Scientist: The target is HSP20, a small heat shock protein from Syntrophoarchaeum. Its sequence is: MVDLPEEVFTTPPRDPIVDLFLADGEIHVTCELLGVDEESIHVCVKERTLVIHATGGMDIHTREIWLPVPVETDEIKKHYKNGVLEIILKQRSS

The starting binder is this nanobody: QVQLQESGGGLVQAGGSLRLSCAASGQTFGLRAMGWFRQAPGKEREFVALILLREGIRYYADSVQGRFTISRDNAETTVYLQMNSLKPEDTAVYYCAAADRPPLPYEDSFDYWGQGTQVTVSS

Modelled complex:
């Protein structure tokens, strides 16, 4: 649940980098996520939206990322290092 | 009600760079996304990249990962495709596309199209 205005109070002047790469069978997401505690990072998929929630000190960070293809919601891999969150999603086979 | 004009195509040797531009005109305030597709001779038009205009989120085909970057001019409704480390298989007509809502990465999801600009990469 996002209760705070996104980007208004916690975002630096430049836009955070969010890139998605559409590979065969997978989506690879690279998200700039500075100033958060790694243990606080929660990632889930709600319908066609990837939701990232994290905290750092008193700041709350939420990202909602549109997914152009349906994905498996129970096979989410994540890796955080040096202010960058990498997420691997598996496309739902049809 | 929206017109798209591509520019920046041309002939370049392998390993080189080109920057494509796409300027949108007309009723542009409702646009939600702009992007690029390409079509090589004898092949279907394929997705290259798109950017969500309000969110700034960028989506790329795997084939261009690490080599192409999409960007937007905040002052105008213009998007760019920076193409680095070009390969002969990048040879195609590149089309700008735009949508009134967040699109899927295929051509039927886009509402407006440019006329295309040729990119030719020689070995």
């Amino acid at each position: 649940m996002v209760d705070l205005p996104e980007e208004v109070f916690t975002t630096p002047p430049r836009d955070p980098i969010v890139d998605l790469f559409l590979a065969d069978g997978e989506i690879h997401v690279t998200c700039e996520l500075l100033g958060v505690d790694e243990e606080s990072i929660h990632v889930c998929v709600k319908e066609r939206t990837l939701v990232i929630h994290a905290t750092g000190g008193m700041d709350i960070h939420t990202r909602e990322i549109w997914l152009p293809v349906p994905v498996e919601t129970d096979e989410i891999k994540k890796h955080y290092k040096n202010g960058v969150l990498e997420i691997i999603l598996k496309q739902r086979s049809s | 009600q929206v017109q798209l004009q591509e520019s920046g195509g041309g002939l370049v040797q392998a390993g080189g760079s080109l920057r494509l531009s796409c300027a949108a005109s007309g009723q542009t305030f409702g646009l939600r996304a702009m992007g690029w597709f390409r079509q090589a001779p004898g092949k279907e038009r394929e997705f290259v990249a798109l950017i969500l205009l309000r969110e700034g989120i960028r989506y790329y085909a795997d084939s261009v990962q690490g080599r192409f970057t999409i960007s937007r001019d905040n002052a105008e409704t213009t998007v760019y495709l920076q193409m680095n480390s070009l390969k002969p298989e990048d040879t195609a007509v590149y089309y700008c596309a735009a949508a009134d809502r967040p699109p899927l990465p295929y051509e039927d999801s886009f509402d407006y199209w440019g006329q295309g600009t040729q990119v030719t990469v020689s070995s």

Where does it sit on the target?

Colleague: Every structure and outcome here comes from prediction rather than measurement. Numbering runs sequentially along each chain, without an antibody scheme. The site centres on two target strands, V18 to A23 and E64 to W66, and the loops beside them. Binder R58, Y60 and D62 hydrogen-bond to the first strand, backbone to backbone, while side chains from CDR2 and CDR3 cover the neighbouring nonpolar surface.

Scientist: Call the best design so far the baseline. In the first trial, what does the binder mutation I57→V do to binding strength?

Colleague: Predicted binding strength decreases, so the starting design remains the baseline. Binder I57, in CDR2, rests against target V18 and I65. Valine keeps the branched shape but is a carbon shorter, so it may fill that space less well. The variant has no reliable docked position to confirm this.

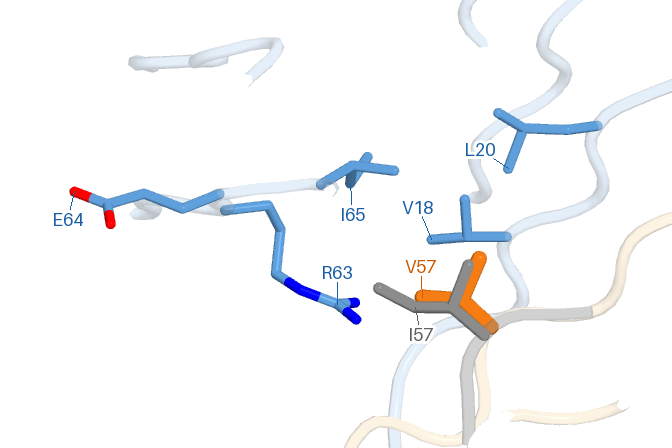
Binder I57→V beside target V18 and I65, with the old side chain gray, the new one orange and target residues blue. Each close-up shows one of several predicted models, with close polar atoms joined by dashes; only those that persist from model to model count as bonds in the text.

Scientist: Consider P102→L. Does it raise, lower or preserve binding?

Colleague: It raises predicted binding and joins the baseline. This CDR3 residue lies against target W66 both as proline and as leucine. The partner is unchanged, so I can only infer that the longer nonpolar side chain covers the tryptophan ring better, or that the loop benefits from losing proline's constraint.

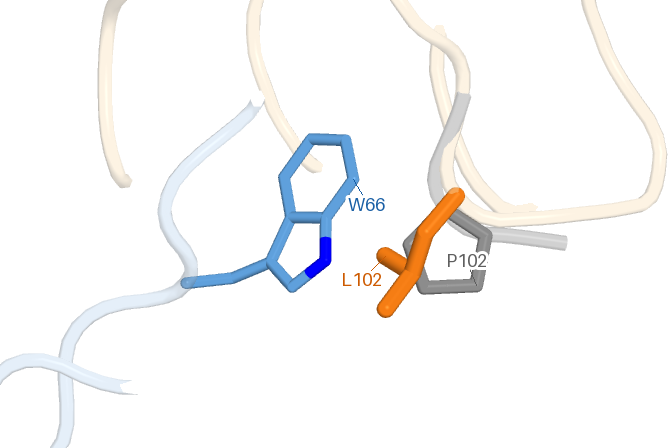
Binder P102→L next to target W66.

Scientist: Does Y59→W reduce how well the binder holds on?

Colleague: Yes, the modelled hold is greatly reduced, and tyrosine stays. Binder Y59, in CDR2, nestles among target L20, W66 and P68 and hydrogen-bonds to the backbone of W66. Tryptophan touches the same residues but loses that bond, which suggests that a large aromatic surface is not enough here.

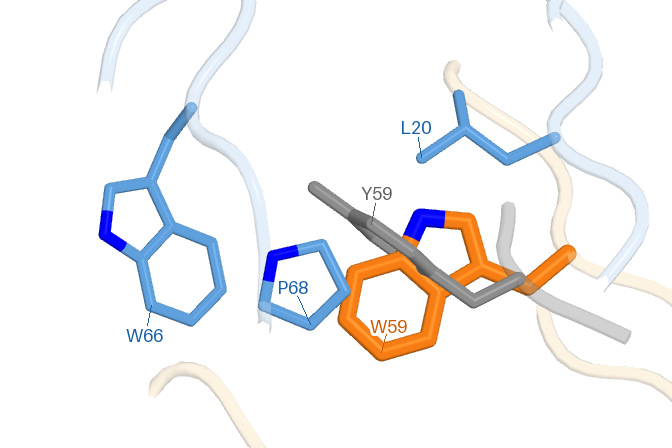
Binder Y59→W among target L20, W66 and P68.

Scientist: Does the I57→L + L102→R variant bind more tightly than the baseline?

Colleague: No, predicted binding is far weaker, and neither mutation is kept. In the baseline, binder I57 meets target V18 and I65, and binder L102 meets target W66; the variant cannot be placed with confidence. One mutation reshapes a nonpolar side chain and the other introduces a charge, but this trial cannot separate their effects.

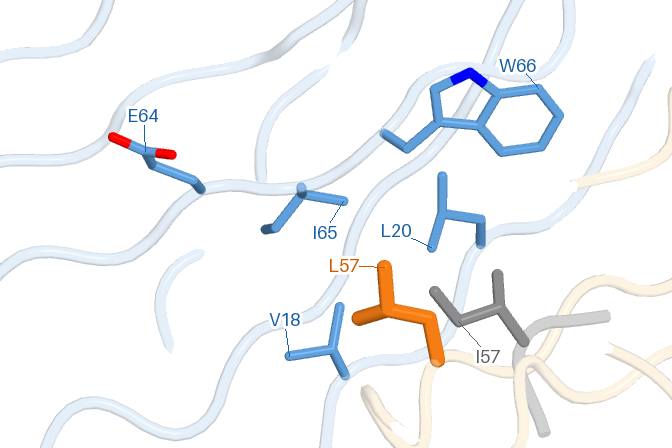
Binder I57→L near target V18, I65 and W66.

Scientist: What is the impact of Y59→M + P103→Y?

Colleague: Computed binding strength falls sharply, so the baseline stands. No dependable pose emerges. Methionine lacks the ring and hydroxyl that binder Y59 presents to target L20, W66 and P68. Binder P103, in CDR3, only grazes target W66 and P68, but a bulky tyrosine could reshape its loop. Either mutation might be responsible.

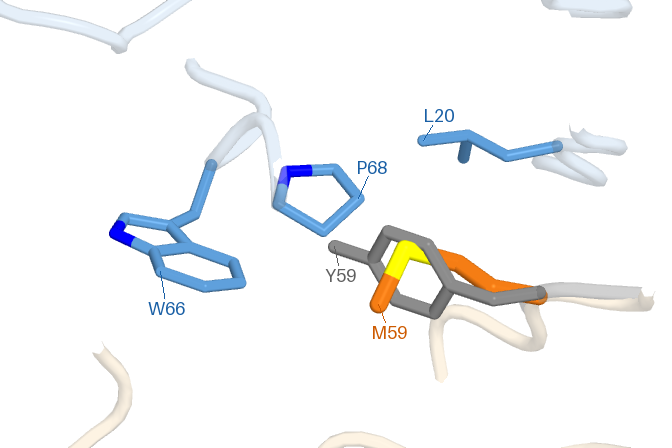
Binder Y59→M with target L20, W66 and P68.

Scientist: Take Y59→F. Is binding raised, lowered or preserved?

Colleague: It is lowered a great deal in the prediction, and the mutation is dropped. Phenylalanine is tyrosine without the hydroxyl, yet that small difference leaves the binder with no convincing placement. The likely explanation is that the hydrogen bond to the backbone of target W66 anchors the ring against target L20 and P68.

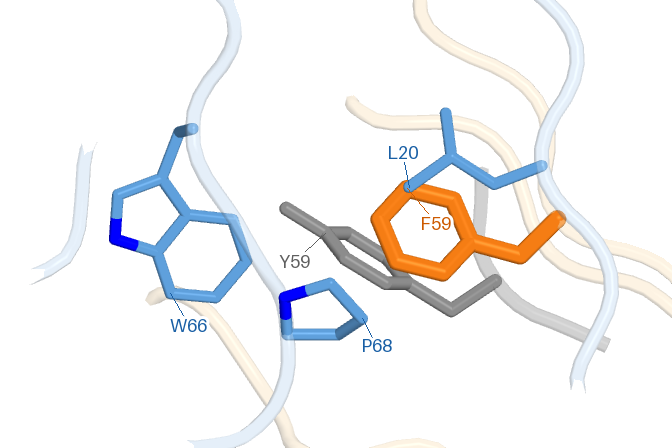
Binder Y59→F beside target L20, W66 and P68.

Scientist: Does I57→L on its own loosen the hold?

Colleague: Yes, the expected hold is much weaker, so isoleucine remains. Leucine is the same size but branches farther from the backbone, and the complex becomes uncertain. The space beside target V18 and I65 seems to select for shape as well as greasiness. This mutation alone could account for the loss with I57→L + L102→R, leaving arginine's effect unknown.

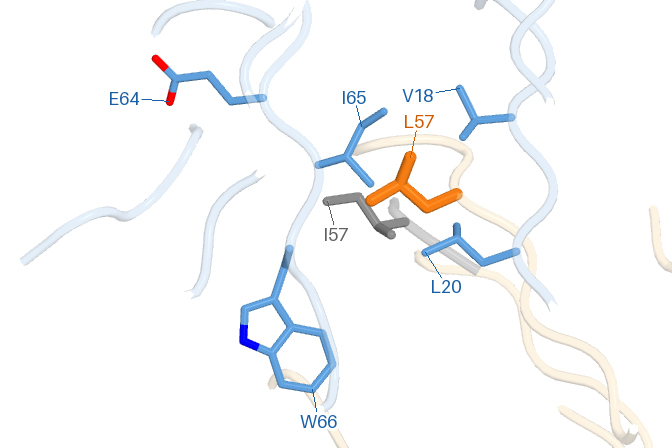
Binder I57→L alongside target V18, L20 and I65.

Scientist: Does R54→N + L104→A bind more tightly than the baseline?

Colleague: Yes, it is predicted to bind more tightly, and both mutations carry forward. In CDR2, binder R54 has no consistent contact, whereas asparagine brushes target D15. In CDR3, binder L104 presses on target W66 and P68, whereas alanine only skims them, and binder P105 now reaches target V69. The smaller side chain may let the loop settle differently, but neither mutation can be credited alone.

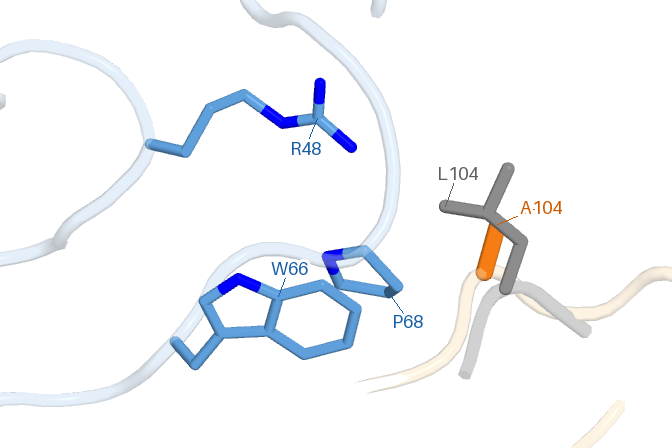
Binder L104→A near target R48, W66 and P68.

Scientist: How does Y59→E + L102→D affect binding strength?

Colleague: Predicted strength decreases steeply, and the pair is discarded. Binder Y59 and L102 both lean on target W66, with Y59 also against target L20 and P68. The variant has no trustworthy pose. Burying carboxylates on that nonpolar surface is probably costly, though each mutation's share is unclear.

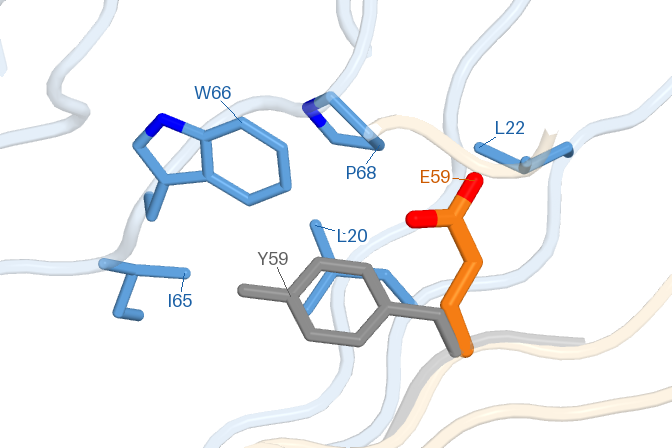
Binder Y59→E near target L20, W66 and P68, with the variant laid onto the earlier design's pose.

Scientist: Consider R58→H + Y59→W. Does that raise, lower or preserve binding?

Colleague: It lowers computed binding severely, leaving the baseline as it is. Binder R58, in CDR2, pairs its backbone with target V18 and L20 and forms a salt bridge with target D19. Histidine, shorter and mostly neutral, would struggle to keep that bridge, although the variant's placement is too uncertain to tell. Y59→W is already damaging alone, so this does not show that arginine is essential.

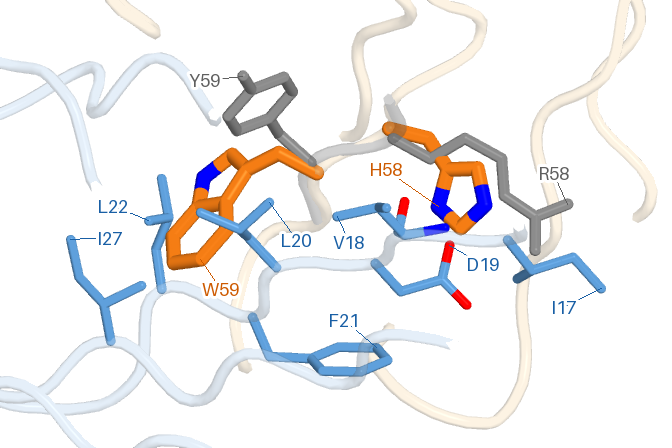
Binder R58→H + Y59→W near target V18, D19 and L20, with the variant laid onto the earlier design's pose.

Scientist: Does Y59→E by itself reduce the hold?

Colleague: Yes, the modelled hold is far weaker, and tyrosine is retained. Again no reliable complex appears. Glutamate has no ring to lay against target L20, W66 and P68, and when charged it cannot donate a hydrogen bond as the hydroxyl can. A large loss therefore needs no help from L102→D.

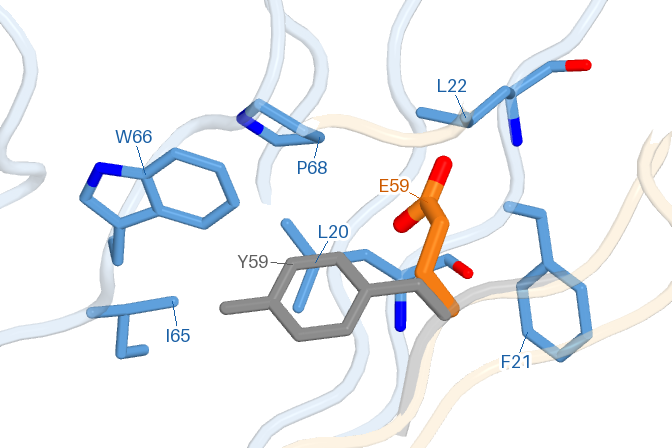
Binder Y59→E overlaid on the earlier design's pose, beside target L20, W66 and P68.

Scientist: Is the I57→W variant a tighter binder than the baseline?

Colleague: No, its expected binding is much weaker, so it is set aside. Tryptophan keeps isoleucine's contacts with target V18 and I65 and adds target W66, but binder Y60 loses its packing against target D19. The bulky ring may nudge the neighbouring binder strand out of its best fit.

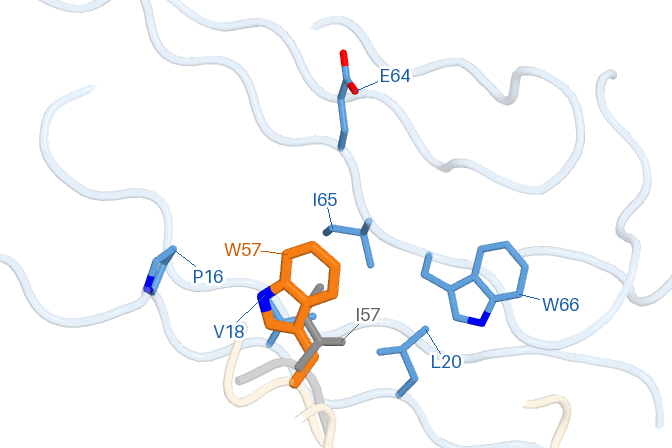
Binder I57→W among target V18, I65 and W66.

Scientist: What effect does L102→V have on binding strength?

Colleague: Predicted strength drops a long way, and leucine stays. Both side chains sit against target W66, so the contacts alone do not explain it. Perhaps the shorter valine covers less of the ring, or its branching next to the backbone suits CDR3 poorly.

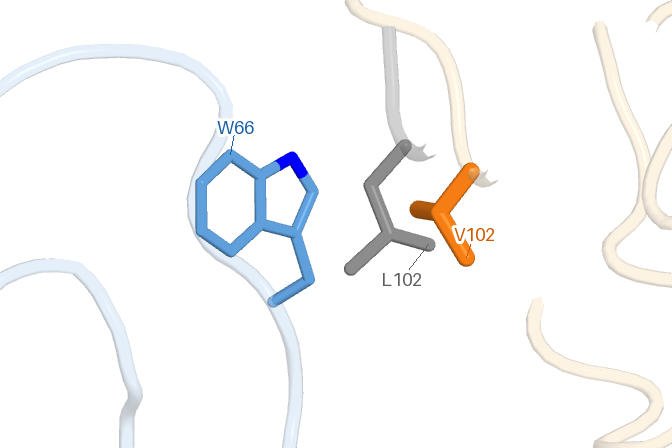
Binder L102→V next to target W66.

Scientist: Take I57→V + P105→L. Does binding rise, fall or hold steady?

Colleague: Computed binding falls heavily, and neither mutation is adopted. Binder V57 keeps target V18 but loses I65. In CDR3, binder L105 keeps proline's contacts with target L22 and P68 but loses V69, while binder framework residue F47 parts from target L22. The missing I65 contact fits the idea that valine is too short, though P105→L may contribute too.

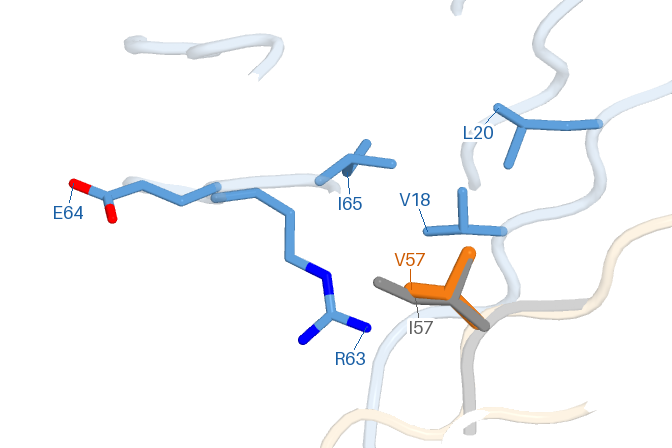
Binder I57→V near target V18, L20 and I65.

Scientist: Does P103→L weaken the binder's grip?

Colleague: No, the predicted grip becomes firmer, and this is the new baseline. Going into this trial, binder P103 rests on target W66, whereas leucine only lightly touches W66 and P68. The gains lie elsewhere: binder L50 meets target W66, binder A104 meets target R48, and binder Y106 meets target L22. Meanwhile binder P105 gives up target L22 and P68, and binder Y60 gives up target D19. Removing proline plausibly lets CDR3 rearrange so that other residues fit better.

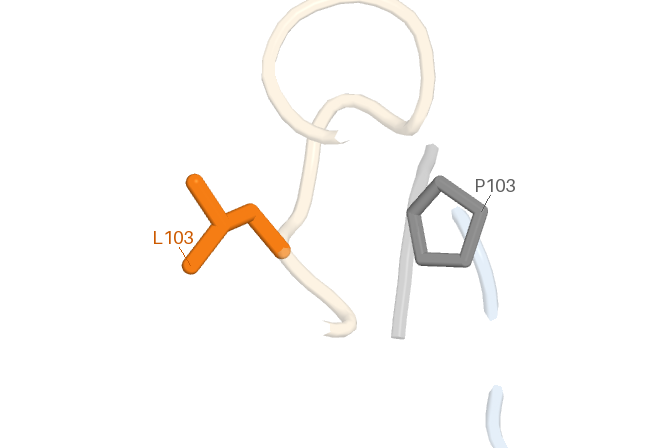
Binder P103→L with the old binder laid onto the new pose and no target residue near enough to draw.

Scientist: Does E55→T + Y59→V bind more tightly than the baseline?

Colleague: No, modelled binding is far weaker, so the baseline is unchanged. Binder position 55, in CDR2, just grazes target D15 either way. Binder V59 touches target L20 and L22 but loses W66, P68 and the hydrogen bond. The contacts just gained by binder L50, A104 and Y106 vanish, although binder P105 regains target P68. The other trials make tyrosine's loss the likelier cause, but it is not isolated here.

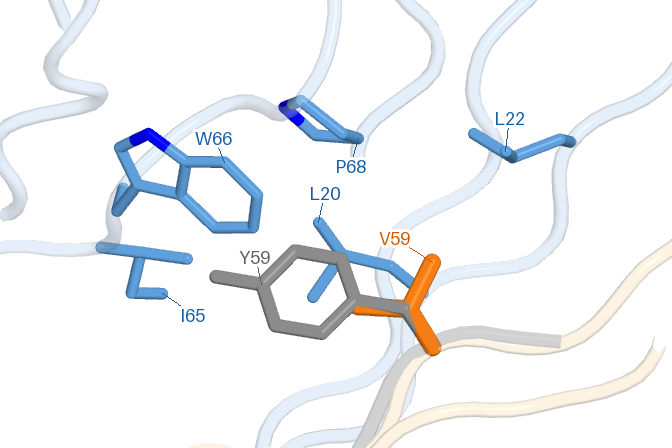
Binder Y59→V among target L20, L22, W66 and P68.

Scientist: Which design is best overall?

Colleague: The one carrying R54→N + P102→L + P103→L + L104→A. It is predicted to bind far better than the start, with a confidently modelled interface. Its sequence is: QVQLQESGGGLVQAGGSLRLSCAASGQTFGLRAMGWFRQAPGKEREFVALILLNEGIRYYADSVQGRFTISRDNAETTVYLQMNSLKPEDTAVYYCAAADRLLAPYEDSFDYWGQGTQVTVSS

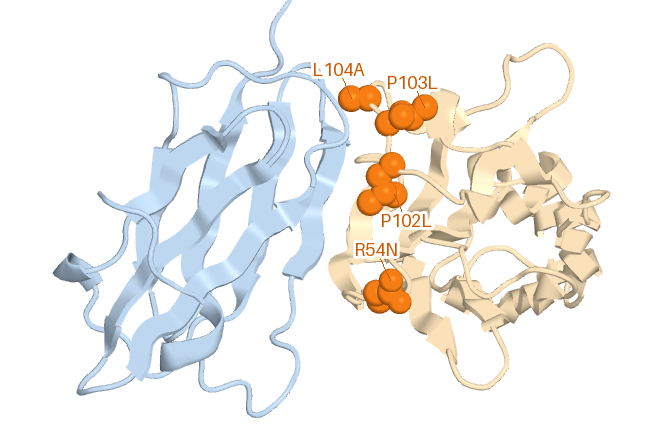
The whole final complex, with the target pale blue, the binder pale orange and side chains that differ from the start as orange spheres.

Scientist: So what does this target want from a binder?

Colleague: The predictions favor backbone pairing from binder R58, Y60 and D62 to target V18, L20 and L22. Salt bridges accompany it, from binder R58 to target D19 and binder R72 to target D15, though no trial isolates their value. The clearest preferences are isoleucine at binder position 57, fitted against target V18 and I65, and tyrosine at 59, supplying both a ring and a hydroxyl.

Around target W66 they favor nonpolar cover from binder L50, L52 and L102, with leucine preferred to proline or valine at 102. CDR3 has room for change: leucine at 103 and alanine at 104 accompany an arrangement in which binder A104 hydrogen-bonds through its backbone to target R48, and binder Y106 lies across target L22, W66, P68 and V69.

The predictions argue against shortening, enlarging or rebranching binder I57, and against replacing binder Y59, whether with an acid or another aromatic. At those positions, even close chemical relatives fare worse.